A histidine in a loop of BolA, a DNA-binding transcriptional regulator from Gammaproteobacteria, offers a partner several kinds of contact: a ring to lie against, and hydrogen bonds through both side chain and backbone. Flanked by a helix and a stretch of sheet, it marks the site addressed here by a 115-residue nanobody.

Target sequence: MVIQQSITEKLQAALSPQYLDVVNESHMHSVPANSETHFKLVIVTDAFNAKRKVARQQHVYQLLAEELAGPVHALAMHTYTPDEWQDRAAPAPDSPNCLGGSKKDQG

Starting nanobody: QLQLVESGGGLVQAGGSMRLSCAASRNIDHYQMGWHRQAPGKQRELVAKIIGELPLYADSVKGRFTISRDNTKNTVYLQMNSLKVEDTAVYYCAAISLFDFAEYWGQGTQVTVSS

Co-folded model of the target and the binder:
Amino acid sequence: MVIQQSITEKLQAALSPQYLDVVNESHMHSVPANSETHFKLVIVTDAFNAKRKVARQQHVYQLLAEELAGPVHALAMHTYTPDEWQDRAAPAPDSPNCLGGSKKDQG
Amino acid sequence: QLQLVESGGGLVQAGGSMRLSCAASRNIDHYQMGWHRQAPGKQRELVAKIIGELPLYADSVKGRFTISRDNTKNTVYLQMNSLKVEDTAVYYCAAISLFDFAEYWGQGTQVTVSS
């Protein structure tokens, strides 16, 4: 879990998150056991205030550039401010019915 | 499915330049795009990738190769300058979905650098 811990430590140091989940999803792919190549993040931090989601993602990519250039093959993330995180527990405000749902946009 | 087609490979003299192109069959906005290569007798290795607007490079090609993407044309490029004989390989375009990590690969294009 060397890469997972490195990601965790870098994100903690740079973003001081109120909540951080670093999930190794490598087992879902044709890789050796104990591989650390596919990660999904949930990051809740005040450092995302006044940043749109694309800007938050780019900031995280920069923080993890060494891992992304080396062992980390793929990275996905969900980014929130603490206010946004608490609002997730509230009823969804979205009125459109046409969500992409579980299907890929490639189809 | 996403289909990827490489072009631009061929024979080039050492010190020369070459640009590879990778045309995607659909929108690539939500994909990490990259180039990998496999030289004879070696394992396939990452050359460059671009995630969002962040380009990343293997140490062996830094300063010589540039990856770029044009999402309006669904195309990814690899500009290769100051080519060396050790850059000889089959080059593959790859796409990884940022939603579910589905991977798509092109068929590869041969790059041969002669001394």

All structures and all effects of mutation are computed predictions, not measurements. Residues are numbered sequentially along each chain, not by an antibody scheme.

In the starting design, binder Q32 in CDR1 and I96 and E103 in CDR3 gather around that histidine, target H73. CDR2 follows the target helix from Q58 to A69, and binder F101 reaches the sheet. Each step mutates the template, the best design so far, and a mutation is carried forward only if it improves on it.

## Step 1: E103S

Engineered into the template, E103S is predicted to loosen binding greatly. The CDR3 glutamate lies against target H73 and hydrogen-bonds to it. Serine is probably too short to do the same, and the variant has no reliable docked position.

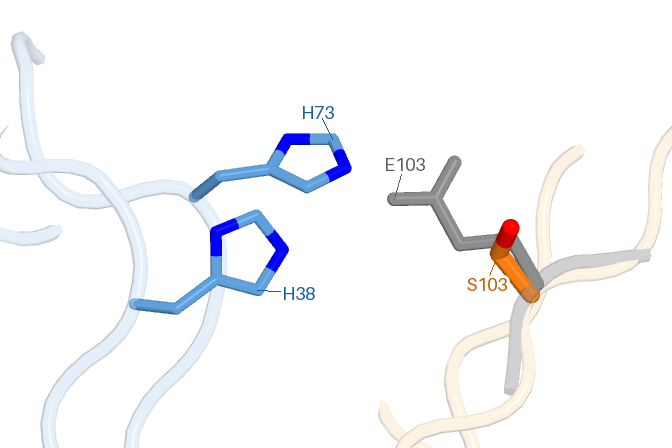
E103S laid onto the earlier pose, with the old side chain gray, the new one orange, and target H38 and H73 blue. In every panel, a dashed line is a polar contact in that particular model; only those that persist from model to model count as bonds in the text.

## Step 2: R26E

Predicted binding by the R26E variant resembles that of the template. Neither side chain at this CDR1 position holds a lasting contact with BolA, which may be why reversing the charge matters so little. Binder E103 loses its packing against target H73 at no evident cost, and R26 stays.

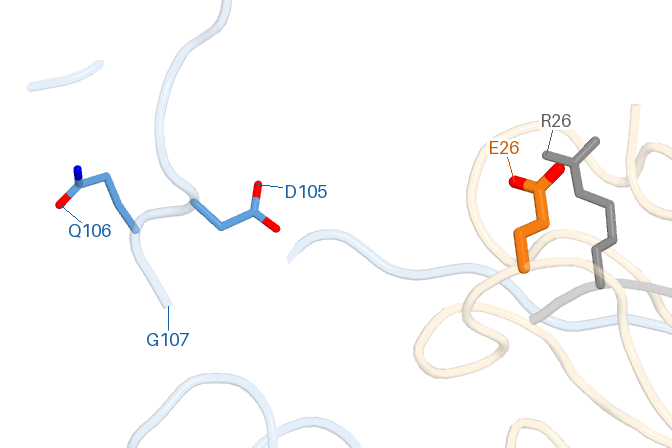
R26E, shown with target D105, Q106 and G107.

## Step 3: Q32F

For the Q32F variant, computed affinity falls steeply. The CDR1 glutamine hydrogen-bonds to the backbone of target H73. Phenylalanine has no polar group to supply that bond, a likely reason why the complex can no longer be modelled with confidence.

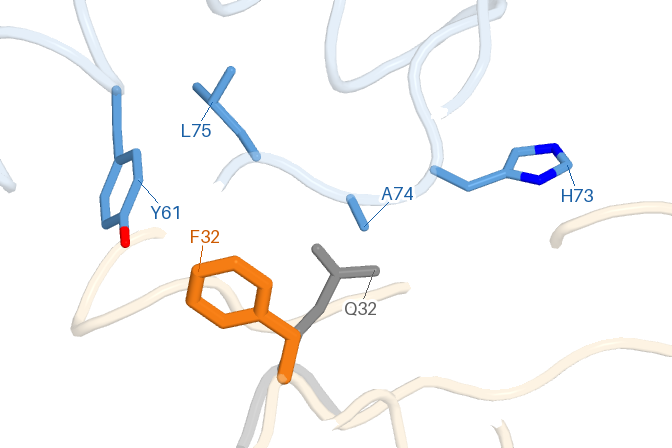
Q32F, shown with target Y61, H73, A74 and L75.

## Step 4: L54E

L54E yields what is predicted to be a much looser binder. The CDR2 leucine rests on Y61 and Q62 of the target helix, whereas the variant finds no dependable placement. A carboxylate is presumably costly to strip of water against the tyrosine ring.

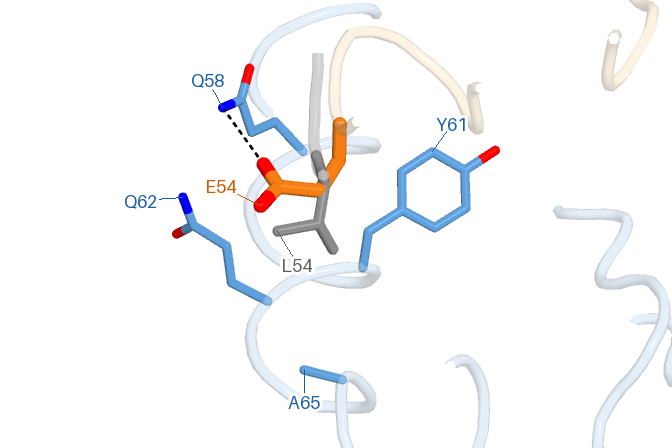
L54E, shown with target Q58, Y61, Q62 and A65.

## Step 5: L54I

Compared with the template, the binder carrying L54I shows a loss of predicted affinity. Its placement is uncertain, although isoleucine matches leucine in size and greasiness. The fit against target Y61 and Q62 seems to depend on where the side chain branches.

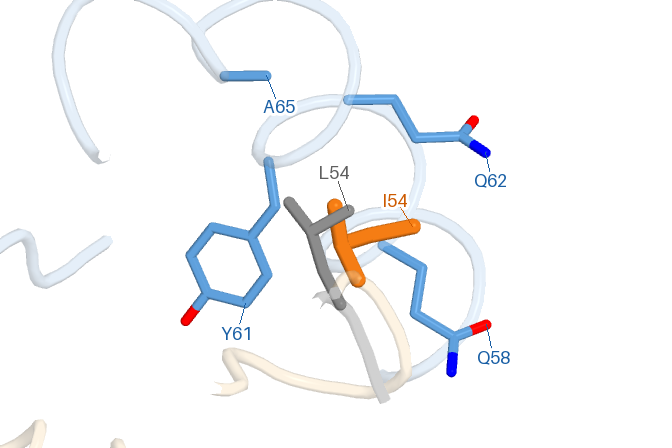
L54I beside target Q58, Y61, Q62 and A65.

## Step 6: F101M

The F101M mutation tightens modelled binding greatly and enters the template. At this CDR3 position, phenylalanine touches target H29, H38, A74, L75 and A76. Methionine gives up H29, keeps the rest, and adds target E25 and F39. Its slender, flexible chain probably follows the sheet's surface more closely than a rigid ring can.

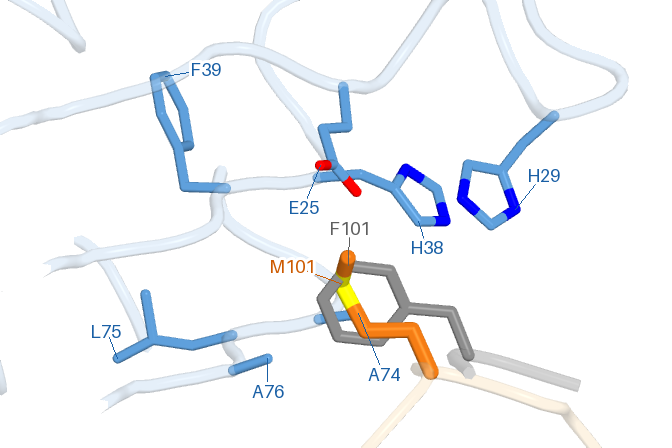
F101M among target E25, H29, H38, F39, A74, L75 and A76.

## Step 7: K49S

Predicted binding by the K49S variant trails far behind that of the new template. The CDR2 lysine lies along target L68 and hydrogen-bonds to the backbone of L68 and V72, where the helix gives way to a loop. An amine suits the carbonyls typically exposed at a helix end. Serine likely cannot reach them, and no convincing complex emerges.

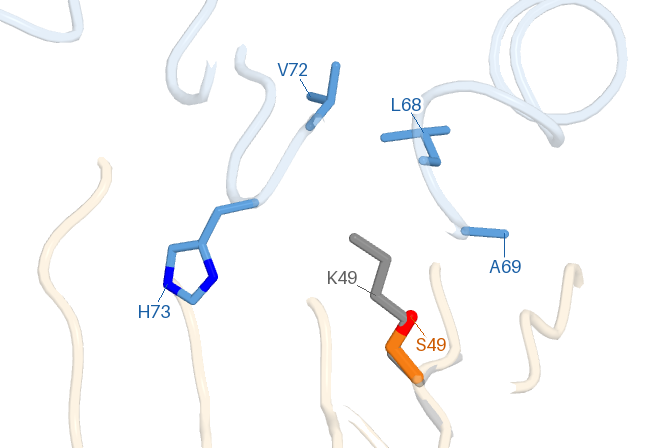
K49S laid onto the earlier pose, with target L68, A69, V72 and H73.

## Step 8: I96F

With I96F, expected affinity drops sharply. In the template, this CDR3 isoleucine sits against target H73 and A74. The variant cannot be placed reliably, which suggests that there is too little room beside the histidine for a phenyl ring.

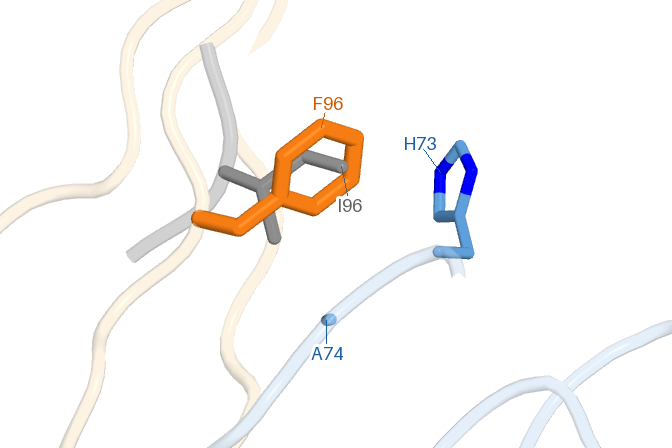
I96F beside target H73 and A74.

## Step 9: L56F

L56F produces a far looser binder in the prediction. The CDR2 leucine covers target A65, L68 and A69, and phenylalanine lets go of A65. Binder K49 and E103 also lose their packing, and the backbone of binder E53 loses its hydrogen bond to target Q58. New hydrogen bonds, from binder H30 to target Q57 and from the binder F99 backbone to target H78, do not compensate. The ring appears to shift the whole interface.

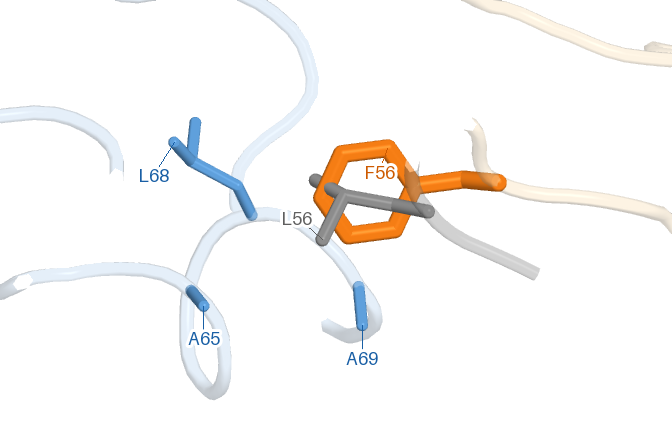
L56F, shown with target A65, L68 and A69.

## Step 10: L54W

Relative to the template, the binder carrying L54W shows a large loss of computed affinity. Tryptophan keeps target Q62 but leaves Y61. Binder I51 parts from target L68, and binder E53 loses its backbone bond to target Q58, though the binder F99 backbone gains one to target H78. The indole is probably too bulky for CDR2 to seat on the helix.

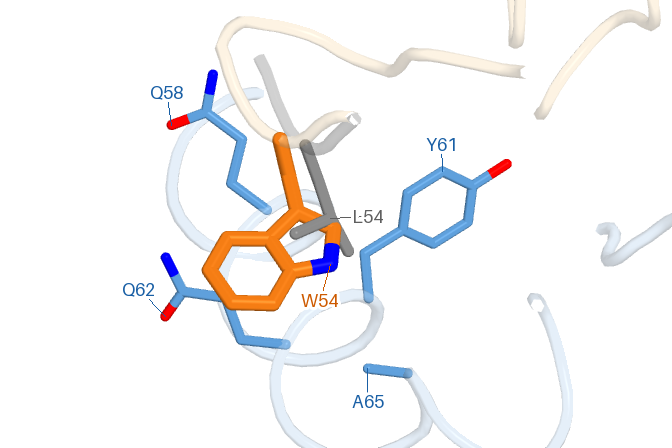
L54W beside target Q58, Y61, Q62 and A65.

## Step 11: L54I with M101

Introduced into the template that now carries M101, L54I loosens predicted binding. Isoleucine retains target Y61 and Q62 and adds Q58, while binder L98 gains target Q57 and binder I51 loses target L68. These contacts do not clearly explain the decline.

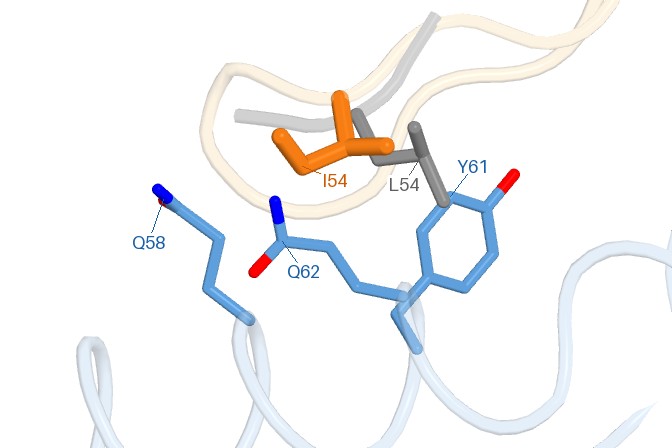
L54I with the old binder laid onto the new pose, beside target Q58, Y61 and Q62.

## Step 12: L98Q

Modelled binding by the L98Q variant falls short of the template's. The CDR3 leucine leans on target Y61. Glutamine keeps that contact, hydrogen-bonds to the tyrosine, and pairs its backbone with that of target M77. Binder L54 gains target A65, while binder K49 loses its packing on target L68. The new bonds may not repay the cost of partly burying an amide.

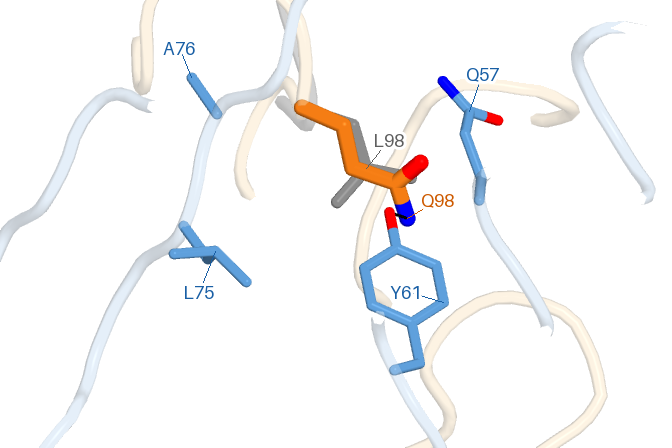
L98Q, shown with target Q57, Y61, L75 and A76.

## Step 13: L98D

For the L98D variant, predicted affinity falls a long way, and the binding geometry becomes uncertain. Aspartate puts a charge where leucine meets target Y61. Together with the milder loss for glutamine, this suggests that the penalty grows with polarity.

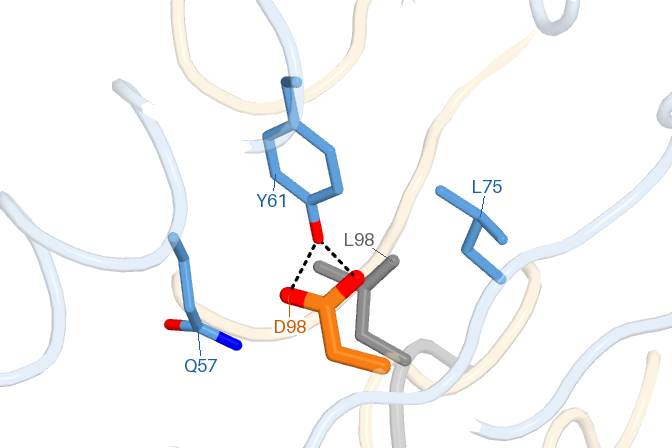
L98D, shown with target Q57, Y61 and L75.

## Step 14: F99H

F99H gives a binder predicted to be tighter, and it becomes the template. Both rings at this CDR3 position merely graze target A76, so the contacts leave the gain unexplained. A more polar ring may suit a position so little covered by the target.

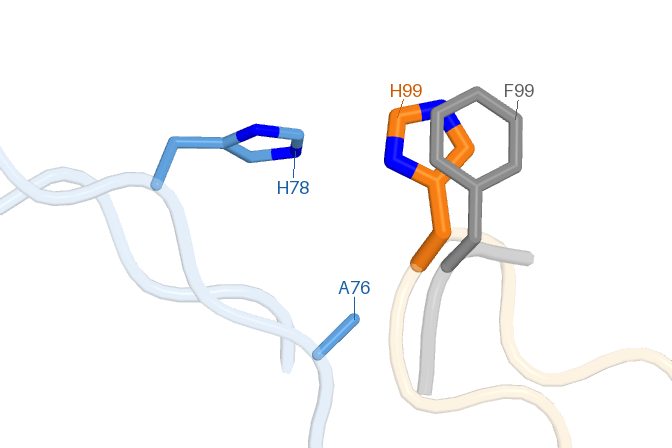
F99H beside target A76 and H78.

## Step 15: L54I with H99 and M101

Against the updated template, the binder carrying L54I shows a large loss of expected affinity. Here leucine rests on target Y61, and isoleucine exchanges it for target Q58 and Q62. The backbones of binder L98 and H99 gain hydrogen bonds to target M77 and H78, respectively. Losing the tyrosine may deepen the penalty, but cannot be its sole cause, since isoleucine keeps that contact in step 11 and still trails.

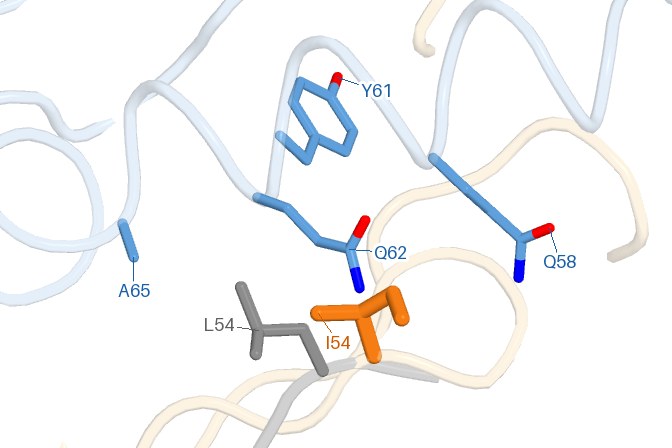
L54I, shown with target Q58, Y61, Q62 and A65.

## Step 16: Q32N

Built into the template, Q32N is predicted to weaken binding severely, leaving no well-defined complex. Asparagine keeps the amide but is shorter by a methylene group. The hydrogen bond to the backbone of target H73 apparently needs glutamine's reach as well as its chemistry.

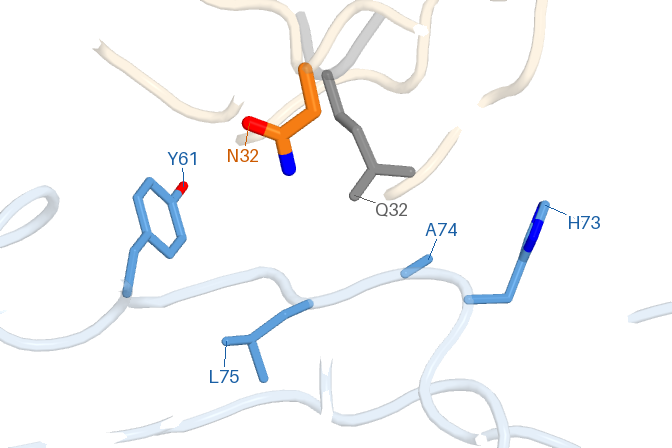
Q32N beside target Y61, H73, A74 and L75.

## Step 17: G52I

Computed binding by the G52I variant surpasses that of the template, and the mutation is kept. The CDR2 glycine only brushes target Q58 and Y61, whereas isoleucine settles against V54, Q57, Q58 and Y61 of the target helix. It plausibly fills a space that glycine leaves empty.

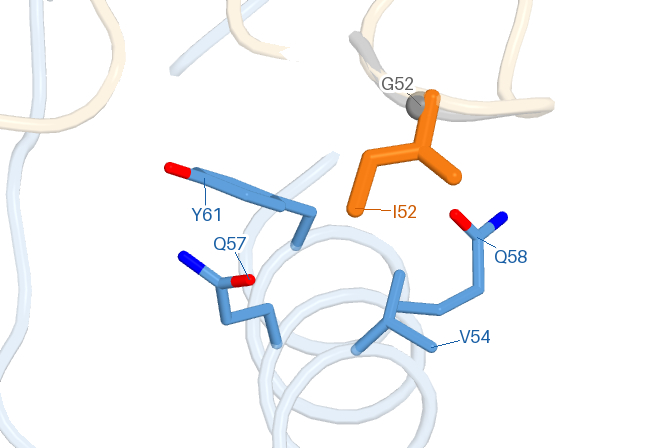
G52I among target V54, Q57, Q58 and Y61.

## Step 18: L54F

L54F results in a much looser predicted binder. Phenylalanine keeps target Y61 and Q62 and adds A65, but binder I52 loses its hold on target Q58. That small exchange hardly accounts for so large a drop, though the ring may disturb how CDR2 lies on the helix.

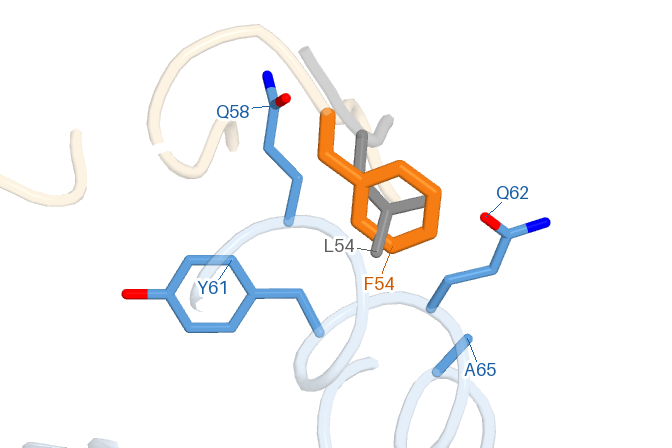
L54F beside target Q58, Y61, Q62 and A65.

## What BolA asks of a binder

The best design overall carries G52I/F99H/F101M and is predicted to bind far more tightly than the starting nanobody.

Final sequence: QLQLVESGGGLVQAGGSMRLSCAASRNIDHYQMGWHRQAPGKQRELVAKIIIELPLYADSVKGRFTISRDNTKNTVYLQMNSLKVEDTAVYYCAAISLHDMAEYWGQGTQVTVSS

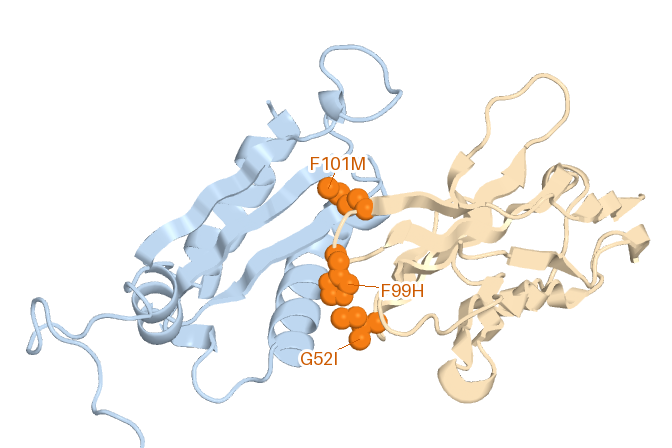
The whole final complex, with the target pale blue, the binder pale orange, and the side chains changed by G52I/F99H/F101M as orange spheres.

Around target H73 and the adjoining helix end, the predictions favor long polar side chains: binder Q32 and K49 to reach the target backbone, and binder E103 to meet the histidine. Shortening any of them is heavily penalized, as is a phenyl ring in place of binder Q32 or the compact, aliphatic I96.

Along the helix bearing target Y61, they favor aliphatic residues of particular shapes: isoleucine at binder position 52 and leucine at 54, 56 and 98. The changes to avoid are aromatic bulk at 54 or 56, negative charge at 54 or 98, an amide at 98, and even the altered branching of isoleucine at 54.

Toward the sheet, they favor flexible methionine at binder position 101 and histidine at the peripheral position 99, each over phenylalanine. Across the site, added contacts alone are a poor guide to predicted affinity, which appears to depend more on side chains of fitting length, shape and polarity.